The target is the flagellar protein FliL from Alteromonadaceae.

Target sequence: MLSKKWRWIGLICLMMSGQNAMGAYAYYGLEPDIVTNYLSESSKNLGYVRVTVELMLEDANHLETAEHHAPLLRATTIDIFGRQPEEKVKSLTGREEIRQDVLRTLRELMQQETGSPLVKDVIFTKYLYQG

Starting minibinder sequence: DDEDEDEEREEFVEDMIEILFYLMRTYIEVSGDKGLSKKTRKKMVKKLIRKMISLIDLIKENPDNEEEKEEFADFKRYLEKLLQ

Modelled complex:
């Protein structure tokens, strides 16, 4: 009745309910990994990037606020990567520019929405691309 | 190995479907976040919807999932109505 992919989707949704990492109060991982395609000069380029994003928080007391707004922080990061040209995503200099853009944007957004920038730094602990 | 092109294409479609469902979940969570300003929520929701539509188009150009193709077309139409 249900396709194999529907069963798999249900498992992904369940994985989101878990806080798996016992970590330092100053760090919050955006889970699941950011996976998105990027701009290509050719519509035939079937490339995407998978990024594990860790947020260094200004204060451990901000952990609950960061967790509450994690979907917005993820969506914003996805949007930024989705507007990047392929060559920028694949270069070390471009990766650093993207990281700084993400940091600046998340800080501005959280300042606007919560009254505090919340995020001191953004760290890409995994950065893989295919395509 | 040229035989790997078909495998790479199947993996690409599966990965795009995974990304689509990741976006669907993110859309639901952002849409329901009453703690966001209305302007921010509405803006991000529209961006997520447009991204999902773009991915559906990529999936439909790679027809390894013929049974799911009509389901994706229906979903795309629903998403387009949400943008109106």
């Amino acid at each position: 009745m249900l396709s194999k992919k529907w069963r798999w989707i249900g498992l992904i949704c369940l994985m989101m309910s878990g806080q798996n990492a016992m970590g330092a109060y100053a760090y919050y991982g955006l889970e699941p990994d950011i996976v998105t395609n990027y701009l290509s000069e050719s519509s035939k380029n079937l490339g995407y990037v998978r990024v594990t994003v860790e947020l260094m928080l200004e204060d451990a007391n901000h952990l609950e606020t960061a967790e509450h707004h994690a979907p917005l922080l993820r969506a914003t990061t996805i949007d930024i990567f989705g507007r990047q040209p392929e060559e920028k995503v694949k270069s070390l200099t471009g990766r650093e520019e993207i990281r700084q853009d993400v940091l600046r944007t998340l800080r501005e957004l959280m300042q606007q929405e919560t009254g505090s920038p919340l995020v001191k730094d953004v760290i890409f602990t995994k950065y893989l691309y295919q395509g | 190995d040229d035989e790997d092109e078909d495998e790479e294409r199947e993996e690409f479609v599966e990965d795009m479907i995974e990304i689509l469902f990741y976006l669907m979940r993110t859309y639901i969570e952002v849409s329901g976040d009453k703690g966001l300003s209305k302007k921010t929520r509405k803006k991000m929701v529209k961006k997520l919807i447009r991204k999902m539509i773009s991915l559906i188009d990529l999936i439909k150009e790679n027809p390894d999932n013929e049974e799911e193709k009509e389901e994706f077309a229906d979903f795309k139409r629903y998403l387009e109505k949400l943008l109106q």

All structures and outcomes described here come from computation, and none was measured.

## Variant 1: Phe21 to Leu and Arg25 to Trp

Two swaps were made in the binder's first helix, Phe21 to Leu and Arg25 to Trp. Phe21 had no stable contact with FliL, while Arg25 lay near another positive charge, target Arg74.

Predicted binding was essentially unchanged, and the starting design remained the parent sequence. Neither new side chain settled against the target, although binder Lys51 picked up a contact with target Ile78. Removing the like-charge pairing brought no evident benefit in this combination.

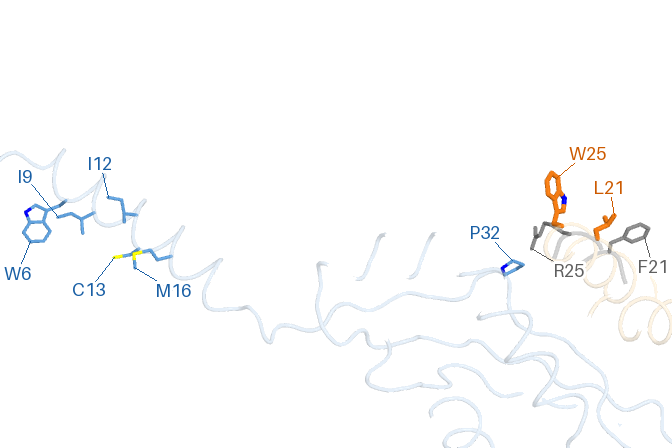
Phe21 to Leu and Arg25 to Trp, with old side chains gray, new ones orange and target residues, including Trp6, Ile9, Ile12 and Pro32, blue. Throughout, dashed lines are the polar contacts of just the one model drawn; the text follows the consensus of the predictions, so the two can differ.

## Variant 2: Glu18 to Lys

Swapping Glu18 to Lys reversed the charge of a first-helix residue that only grazed target Arg50.

Predicted affinity stayed about level, so the swap was not kept. Lys18 found no lasting partner, the pose shifted, and binder Lys51 again reached target Ile78. The original contact with Arg50 was probably too marginal to be missed.

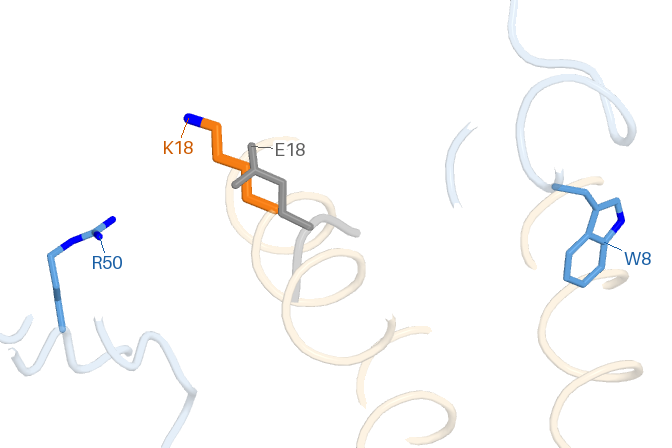
Glu18 to Lys, shown with target Trp8 and Arg50.

## Variant 3: Arg25 to Ser

Binder Arg25, the positive charge near target Arg74, was swapped on its own to the small, neutral Ser.

The model found this variant about as likely to bind as the parent sequence, which was retained. Ser25 made no persistent contact with FliL. Any repulsion between the arginines seems to have been mild, perhaps because such long side chains can bend apart.

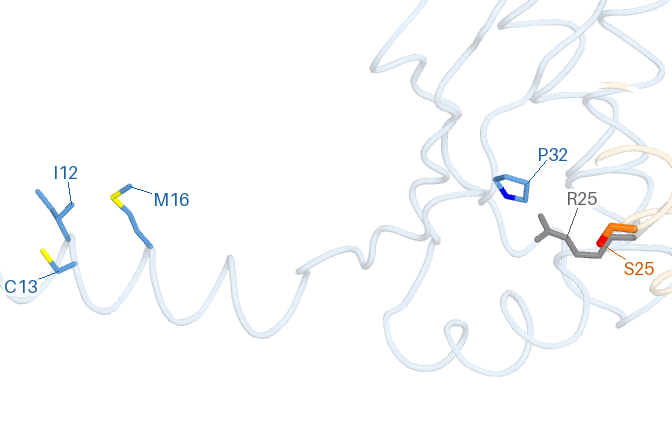
Arg25 to Ser, with target Ile12, Cys13, Met16 and Pro32.

## Variant 4: Leu48 to Ala

In the binder's second helix, Leu48 rested against Ala75 on a target helix. Swapping Leu48 to Ala cut it back to a methyl group.

Predicted binding was reduced, and the swap was dropped. The model could no longer place the binder with confidence, so there were no new contacts to interpret. Since target Ala75 is itself so short, the binder plausibly needs a larger hydrophobic side chain to fill the space above it.

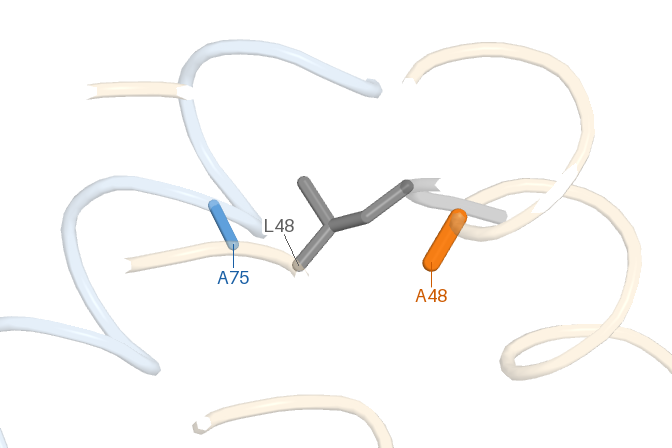
Leu48 to Ala, shown with target Ala75.

## Variant 5: Arg25 to Lys

Swapping binder Arg25 to Lys kept a positive charge at the position near target Arg74 but changed the group carrying it.

There was no appreciable change in predicted binding, and the parent sequence stood. Lys25 did not engage the target, and binder Lys51 lost its hydrogen bond to target Thr36. With Trp, Ser and Lys all tolerated, position 25 appeared to contribute little.

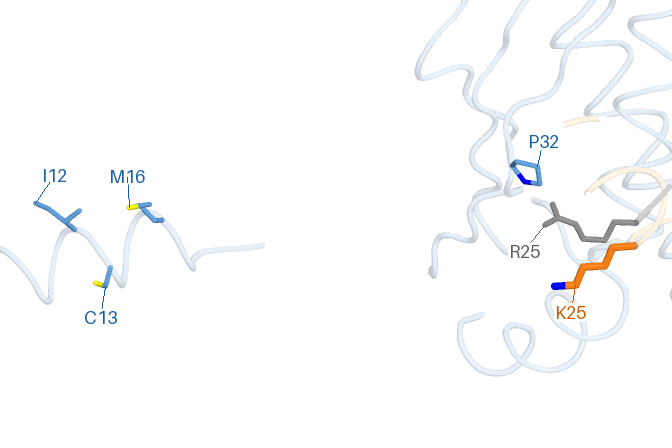
Arg25 to Lys, with target Ile12, Cys13, Met16 and Pro32.

## Variant 6: Met16 to Ala

Binder Met16, in the first helix, leaned on Tyr48 in a target strand. It was swapped to Ala.

This variant was predicted to bind much more tightly and became the parent sequence. Ala16 itself only brushed target Leu46, but its surroundings rearranged. Binder Ile19 gained target Asn37 and Leu46 while giving up Val35, and binder Lys51 replaced Leu23 against target Ile78. Binder Arg25 also no longer lay close to target Arg74. The bulky methionine may have kept the helix from seating well, a reminder that a side chain can touch the target and still be in the way.

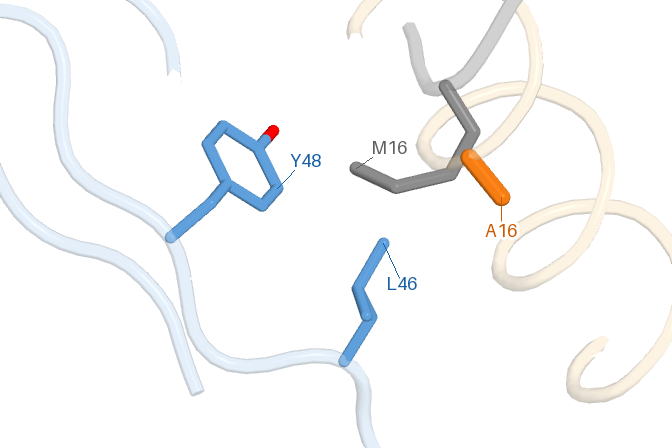
Met16 to Ala, with target Leu46 and Tyr48.

## Variant 7: Glu29 to Gly and Lys46 to Asn

This variant combined Glu29 to Gly, late in the first helix, with Lys46 to Asn in the second. Glu29 had lain against target Pro71, whereas Lys46 had no regular partner on FliL.

Predicted affinity increased, and both swaps were carried forward. Gly29 only skimmed Pro71, and Asn46 stayed off the interface. Binder Ile19 and Leu23 recovered their contacts with target Val35 and Ile78, respectively, and binder Asp33 gained a hydrogen bond to target His68, while binder Arg25 lost touch with target Pro32. Trimming position 29 may have let the helix settle, but neither swap was tested alone, so the credit cannot be assigned.

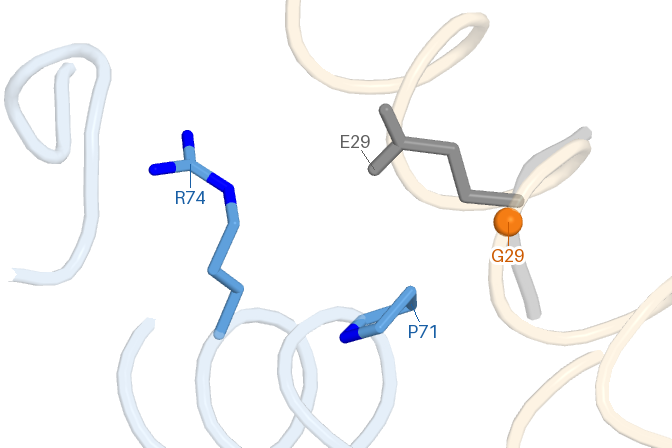
Glu29 to Gly, with target Pro71 and Arg74.

## Variant 8: Thr26 to Leu

Thr26, in the binder's first helix, nestled among target Arg74, Ala75 and Ile78. It was swapped to the larger, more hydrophobic Leu.

The swap was computed to be strongly unfavorable and was discarded. Leu26 touched only Arg74. Further along the helix, binder Glu18 lost the salt bridge it had by now formed with target Arg50, and binder Ile19 lost target Thr36 and Tyr48. Leucine probably did not fit the threonine's niche and disturbed the lie of the helix.

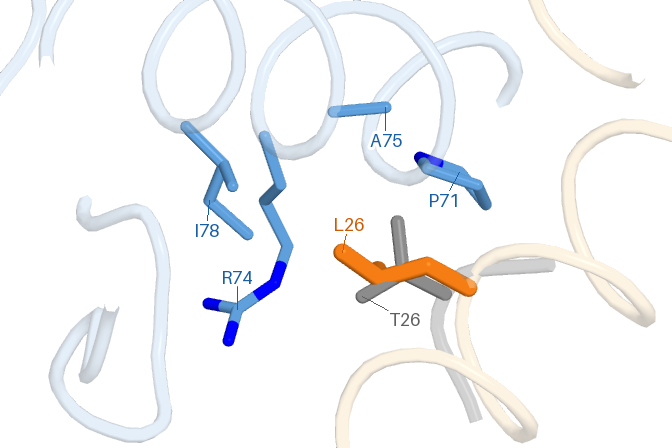
Thr26 to Leu, with target Pro71, Arg74, Ala75 and Ile78.

## Variant 9: Thr26 to Tyr

Swapping binder Thr26 to Tyr kept a hydroxyl but brought an aromatic ring to the same site, formed by target Arg74, Ala75 and Ile78.

By the model, this variant was far less likely to bind, so Thr26 stayed. Tyr26 reached Arg74 and Ile78 but, like leucine, missed Ala75. That suggests a compact shape matters more here than hydrophobic surface or simply having a hydroxyl.

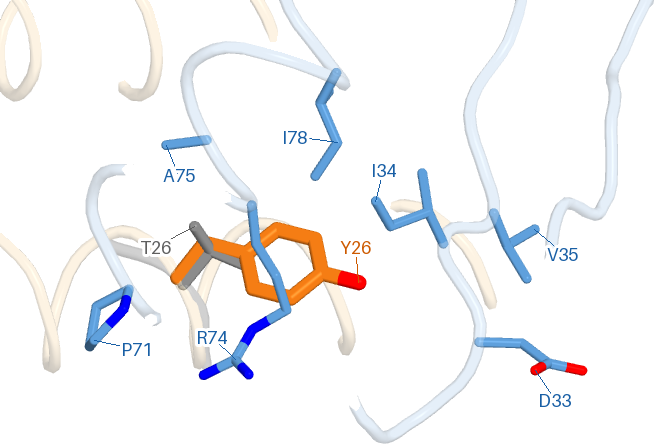
Thr26 to Tyr, with target residues including Val35, Pro71, Arg74, Ala75 and Ile78.

## Variant 10: Ser37 to Arg

In the loop between the binder's first and second helices, Ser37 was swapped to Arg. The serine had made both backbone and side-chain hydrogen bonds with target Glu113.

Predicted binding held roughly steady, and the swap was not adopted. Arg37 preserved the backbone bond and lay along target Gln112 and Glu113. Either the serine's side-chain bond was dispensable or the new packing made up for it.

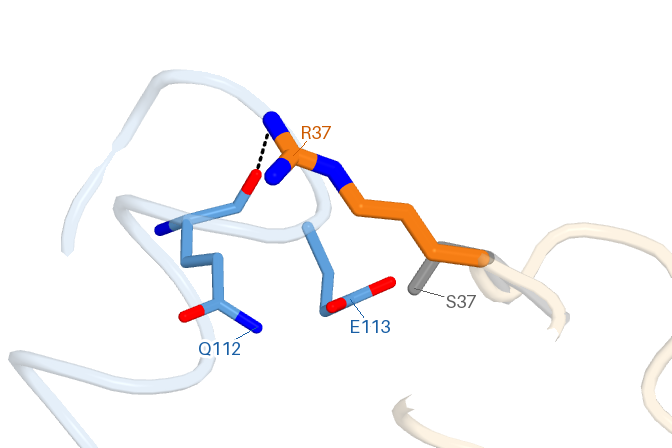
Ser37 to Arg, with target Gln112 and Glu113.

## Variant 11: Asp33 to Phe

Binder Asp33, in the same loop, hydrogen-bonded to target His68 and His69. It was swapped to Phe.

Predicted affinity decreased sharply, leaving the parent sequence in place. The ring touched both histidines, but the hydrogen bonds were gone. Binder Leu36 also parted from target His69, as did binder Ile19 from target Val35. The carboxylate probably anchors the loop through directional bonds that nonpolar contact cannot replace.

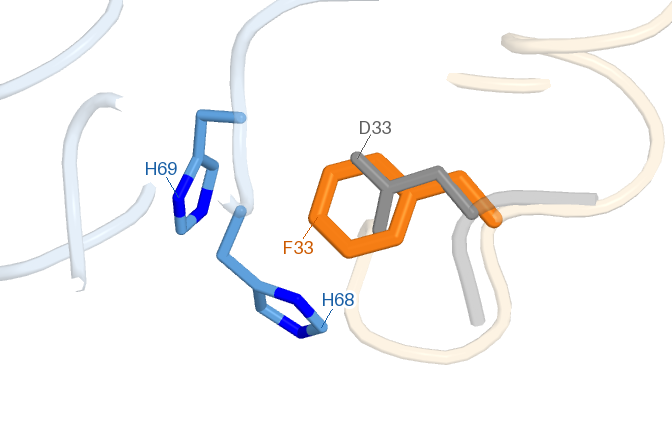
Asp33 to Phe, with the old binder laid onto the new pose and target His68 and His69 drawn.

## Variant 12: Lys60 to Leu

Lys60, in the binder's second helix, had no consistent contact with FliL. It was swapped to Leu.

Predicted binding was improved, and Leu60 joined the parent sequence. The leucine also stayed clear of the target, so the contacts do not explain the gain. It may have stabilized the helix or the binder's own packing, but that is conjecture.

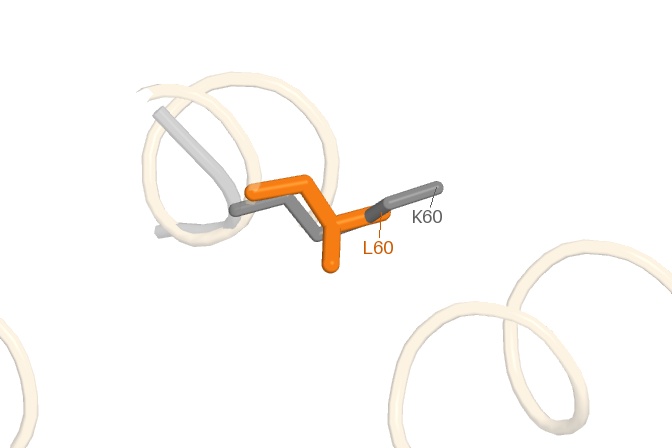
Lys60 to Leu, with no target residue near enough to be drawn.

## Variant 13: Thr26 to Asp

Swapping binder Thr26 to Asp put a negative charge where the threonine met target Arg74, Ala75 and Ile78.

The variant was predicted to bind far more weakly and was set aside. Asp26 stayed against Arg74 and formed a salt bridge with it, but lost Ala75 and Ile78. The ion pair apparently could not repay the lost packing and the cost of stripping water from a carboxylate in a partly nonpolar site.

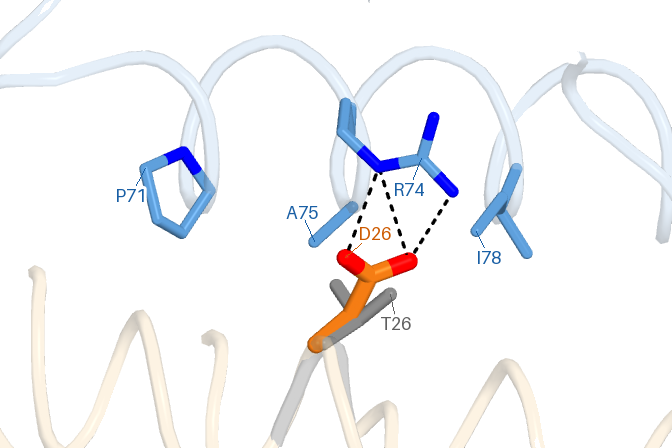
Thr26 to Asp, with target Pro71, Arg74, Ala75 and Ile78.

## Variant 14: Met44 to Tyr

Met44, in the binder's second helix, covered target Leu72, Ala75 and Thr76. It was swapped to Tyr.

The swap was computed to be about neutral, and methionine was retained. Tyr44 held the same contacts and extended to target Leu109. This patch seems to have room for a ring, though the added contact brought no predicted advantage.

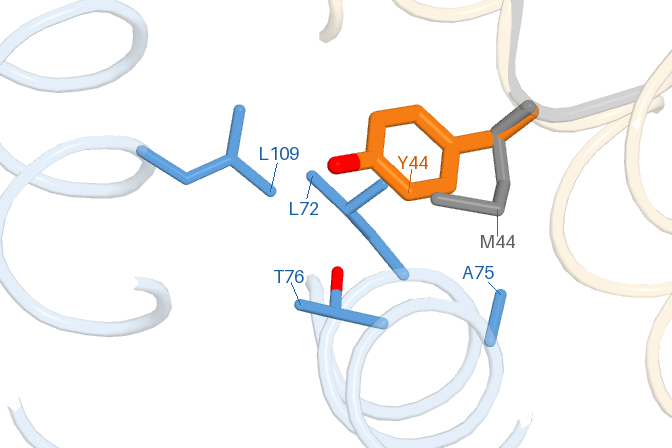
Met44 to Tyr, with target Leu72, Ala75, Thr76 and Leu109.

## Variant 15: Glu18 to Val

Binder Glu18, which formed a salt bridge with target Arg50 in the parent sequence, was swapped to Val.

Predicted affinity was much the same, and the swap was not carried forward. Val18 had no salt bridge and made only glancing contact with target Val35. As with the earlier lysine, charge here seemed to matter little, perhaps because water competes well for this ion pair.

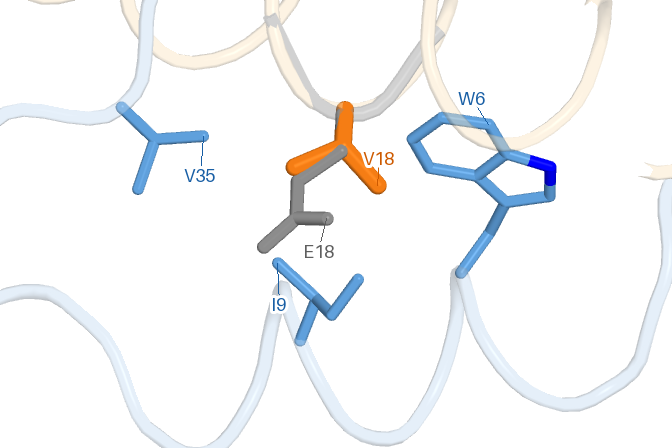
Glu18 to Val, with the old binder laid onto the new pose and target Trp6, Ile9 and Val35 drawn.

## Variant 16: Thr40 to Arg

Early in the binder's second helix, Thr40 was swapped to Arg. The threonine had sat against target Leu72 and Glu113 and hydrogen-bonded to Gln112 and Glu113.

Predicted binding was greatly reduced, so Thr40 remained. Locally, Arg40 looked well accommodated, keeping Leu72 and the Gln112 bond, reaching target Leu109 and forming a salt bridge with Glu113. However, binder Asp33 lost its bond to target His68, and binder Leu36 and Ile19 lost target His69 and Val35, respectively. The long side chain likely won its contacts by displacing the neighboring loop.

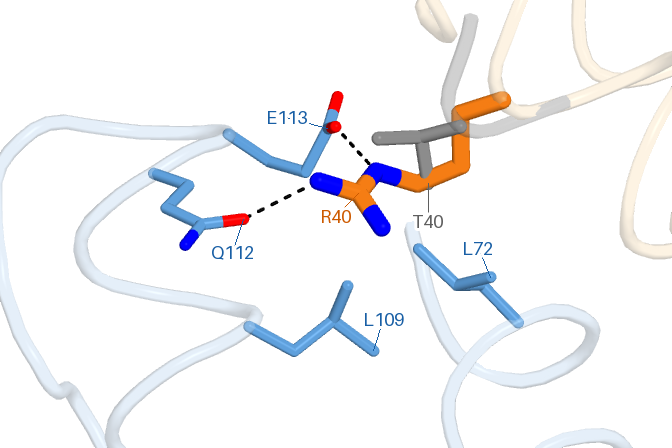
Thr40 to Arg, with target Leu72, Leu109, Gln112 and Glu113.

## Variant 17: Gly35 to Val and Met44 to Tyr

Gly35 to Val, in the binder's loop, was paired with Met44 to Tyr. Gly35 had been just within reach of target His68 and His69, while Met44 lay over target Leu72, Ala75 and Thr76.

The pair left predicted binding effectively unchanged, and neither swap was kept. Binder Val35 made fuller contact with both histidines, and Tyr44 again added target Leu109. Since Tyr44 alone had also been neutral, the valine was probably tolerated without adding much.

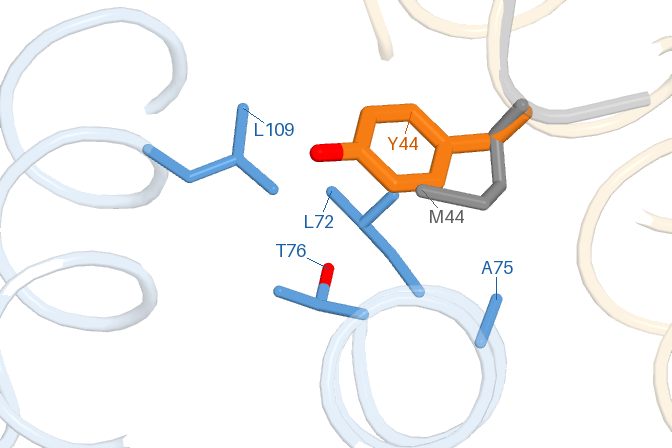
Met44 to Tyr in the double variant, with target Leu72, Ala75, Thr76 and Leu109.

## Variant 18: Tyr22 to Asn and Thr26 to Asp

Two first-helix swaps were combined, Tyr22 to Asn and Thr26 to Asp. Tyr22 had rested on target Pro32 and Val35, and Thr26 on target Arg74, Ala75 and Ile78.

Predicted affinity decreased, and the parent sequence was kept. Asn22 scarcely reached target Asp33 and Val35, Asp26 again traded Ala75 and Ile78 for a salt bridge with Arg74, and binder Ile19 lost target Tyr48. Asp26 could account for the decline, having caused a large one alone, so the effect of Asn22 remains uncertain.

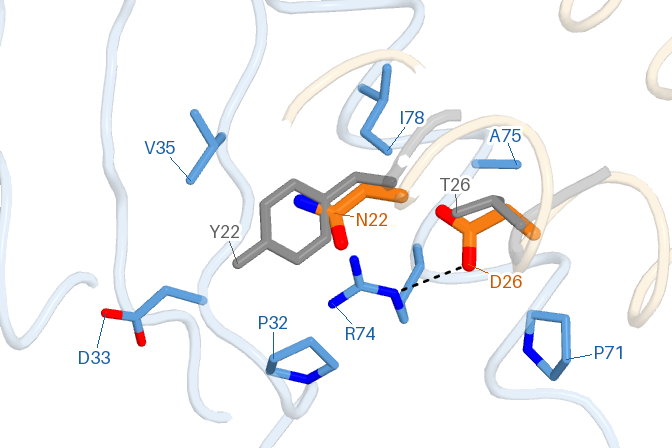
Tyr22 to Asn and Thr26 to Asp, with target residues including Pro32, Val35, Arg74, Ala75 and Ile78.

## The final design and what FliL wants

The best design was variant 12, carrying Met16 to Ala, Glu29 to Gly, Lys46 to Asn and Lys60 to Leu. It was predicted to bind much more tightly than the starting design, with a confidently modelled interface.

Final sequence: DDEDEDEEREEFVEDAIEILFYLMRTYIGVSGDKGLSKKTRKKMVNKLIRKMISLIDLILENPDNEEEKEEFADFKRYLEKLLQ

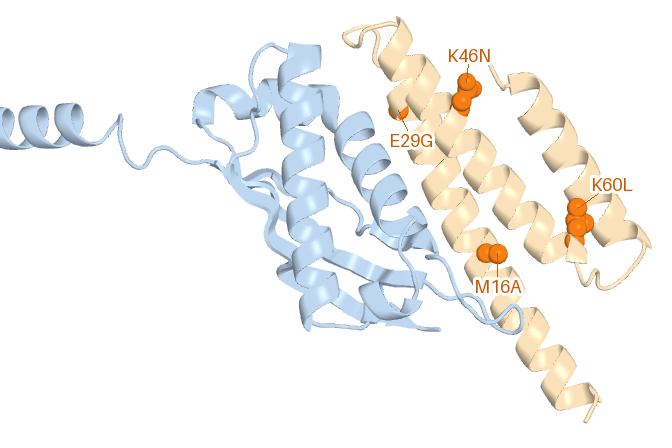
The whole final complex, with the target pale blue, the binder pale orange and side chains that differ from the start as orange spheres.

The predictions favor a binder that lays a largely nonpolar face across FliL's strands and adjacent helix. Binder Phe12, Ile19, Tyr22 and Leu55 covered the region around target Pro32, Val35, Leu46 and Tyr48, while binder Leu23, Thr26, Val30, Met44 and Leu48 followed the target helix from Pro71 to Ile78. Binder Lys47 paired with target Asp79, and binder Lys51 bonded to target Thr36 and Asn37, though neither lysine was varied.

Among the binder positions tested, the predictions favor compact threonines at 26 and 40, a hydrogen-bonding aspartate at 33 facing the target histidines, and leucine's hydrophobic bulk at 48. They prefer alanine to methionine at 16 and accept methionine or tyrosine at 44. They also favor Gly29 and Asn46 as a pair, and Leu60 away from the interface. Positions 18, 25 and 37 tolerated the swaps tried.

The changes to avoid, by the model, are enlarging 26 or 40, shrinking 48, and replacing the polar bonds at 33 with a nonpolar ring. New salt bridges to target Arg74 or Glu113 did not make up for a disturbed fit, and the largest predicted gain came from making a side chain smaller.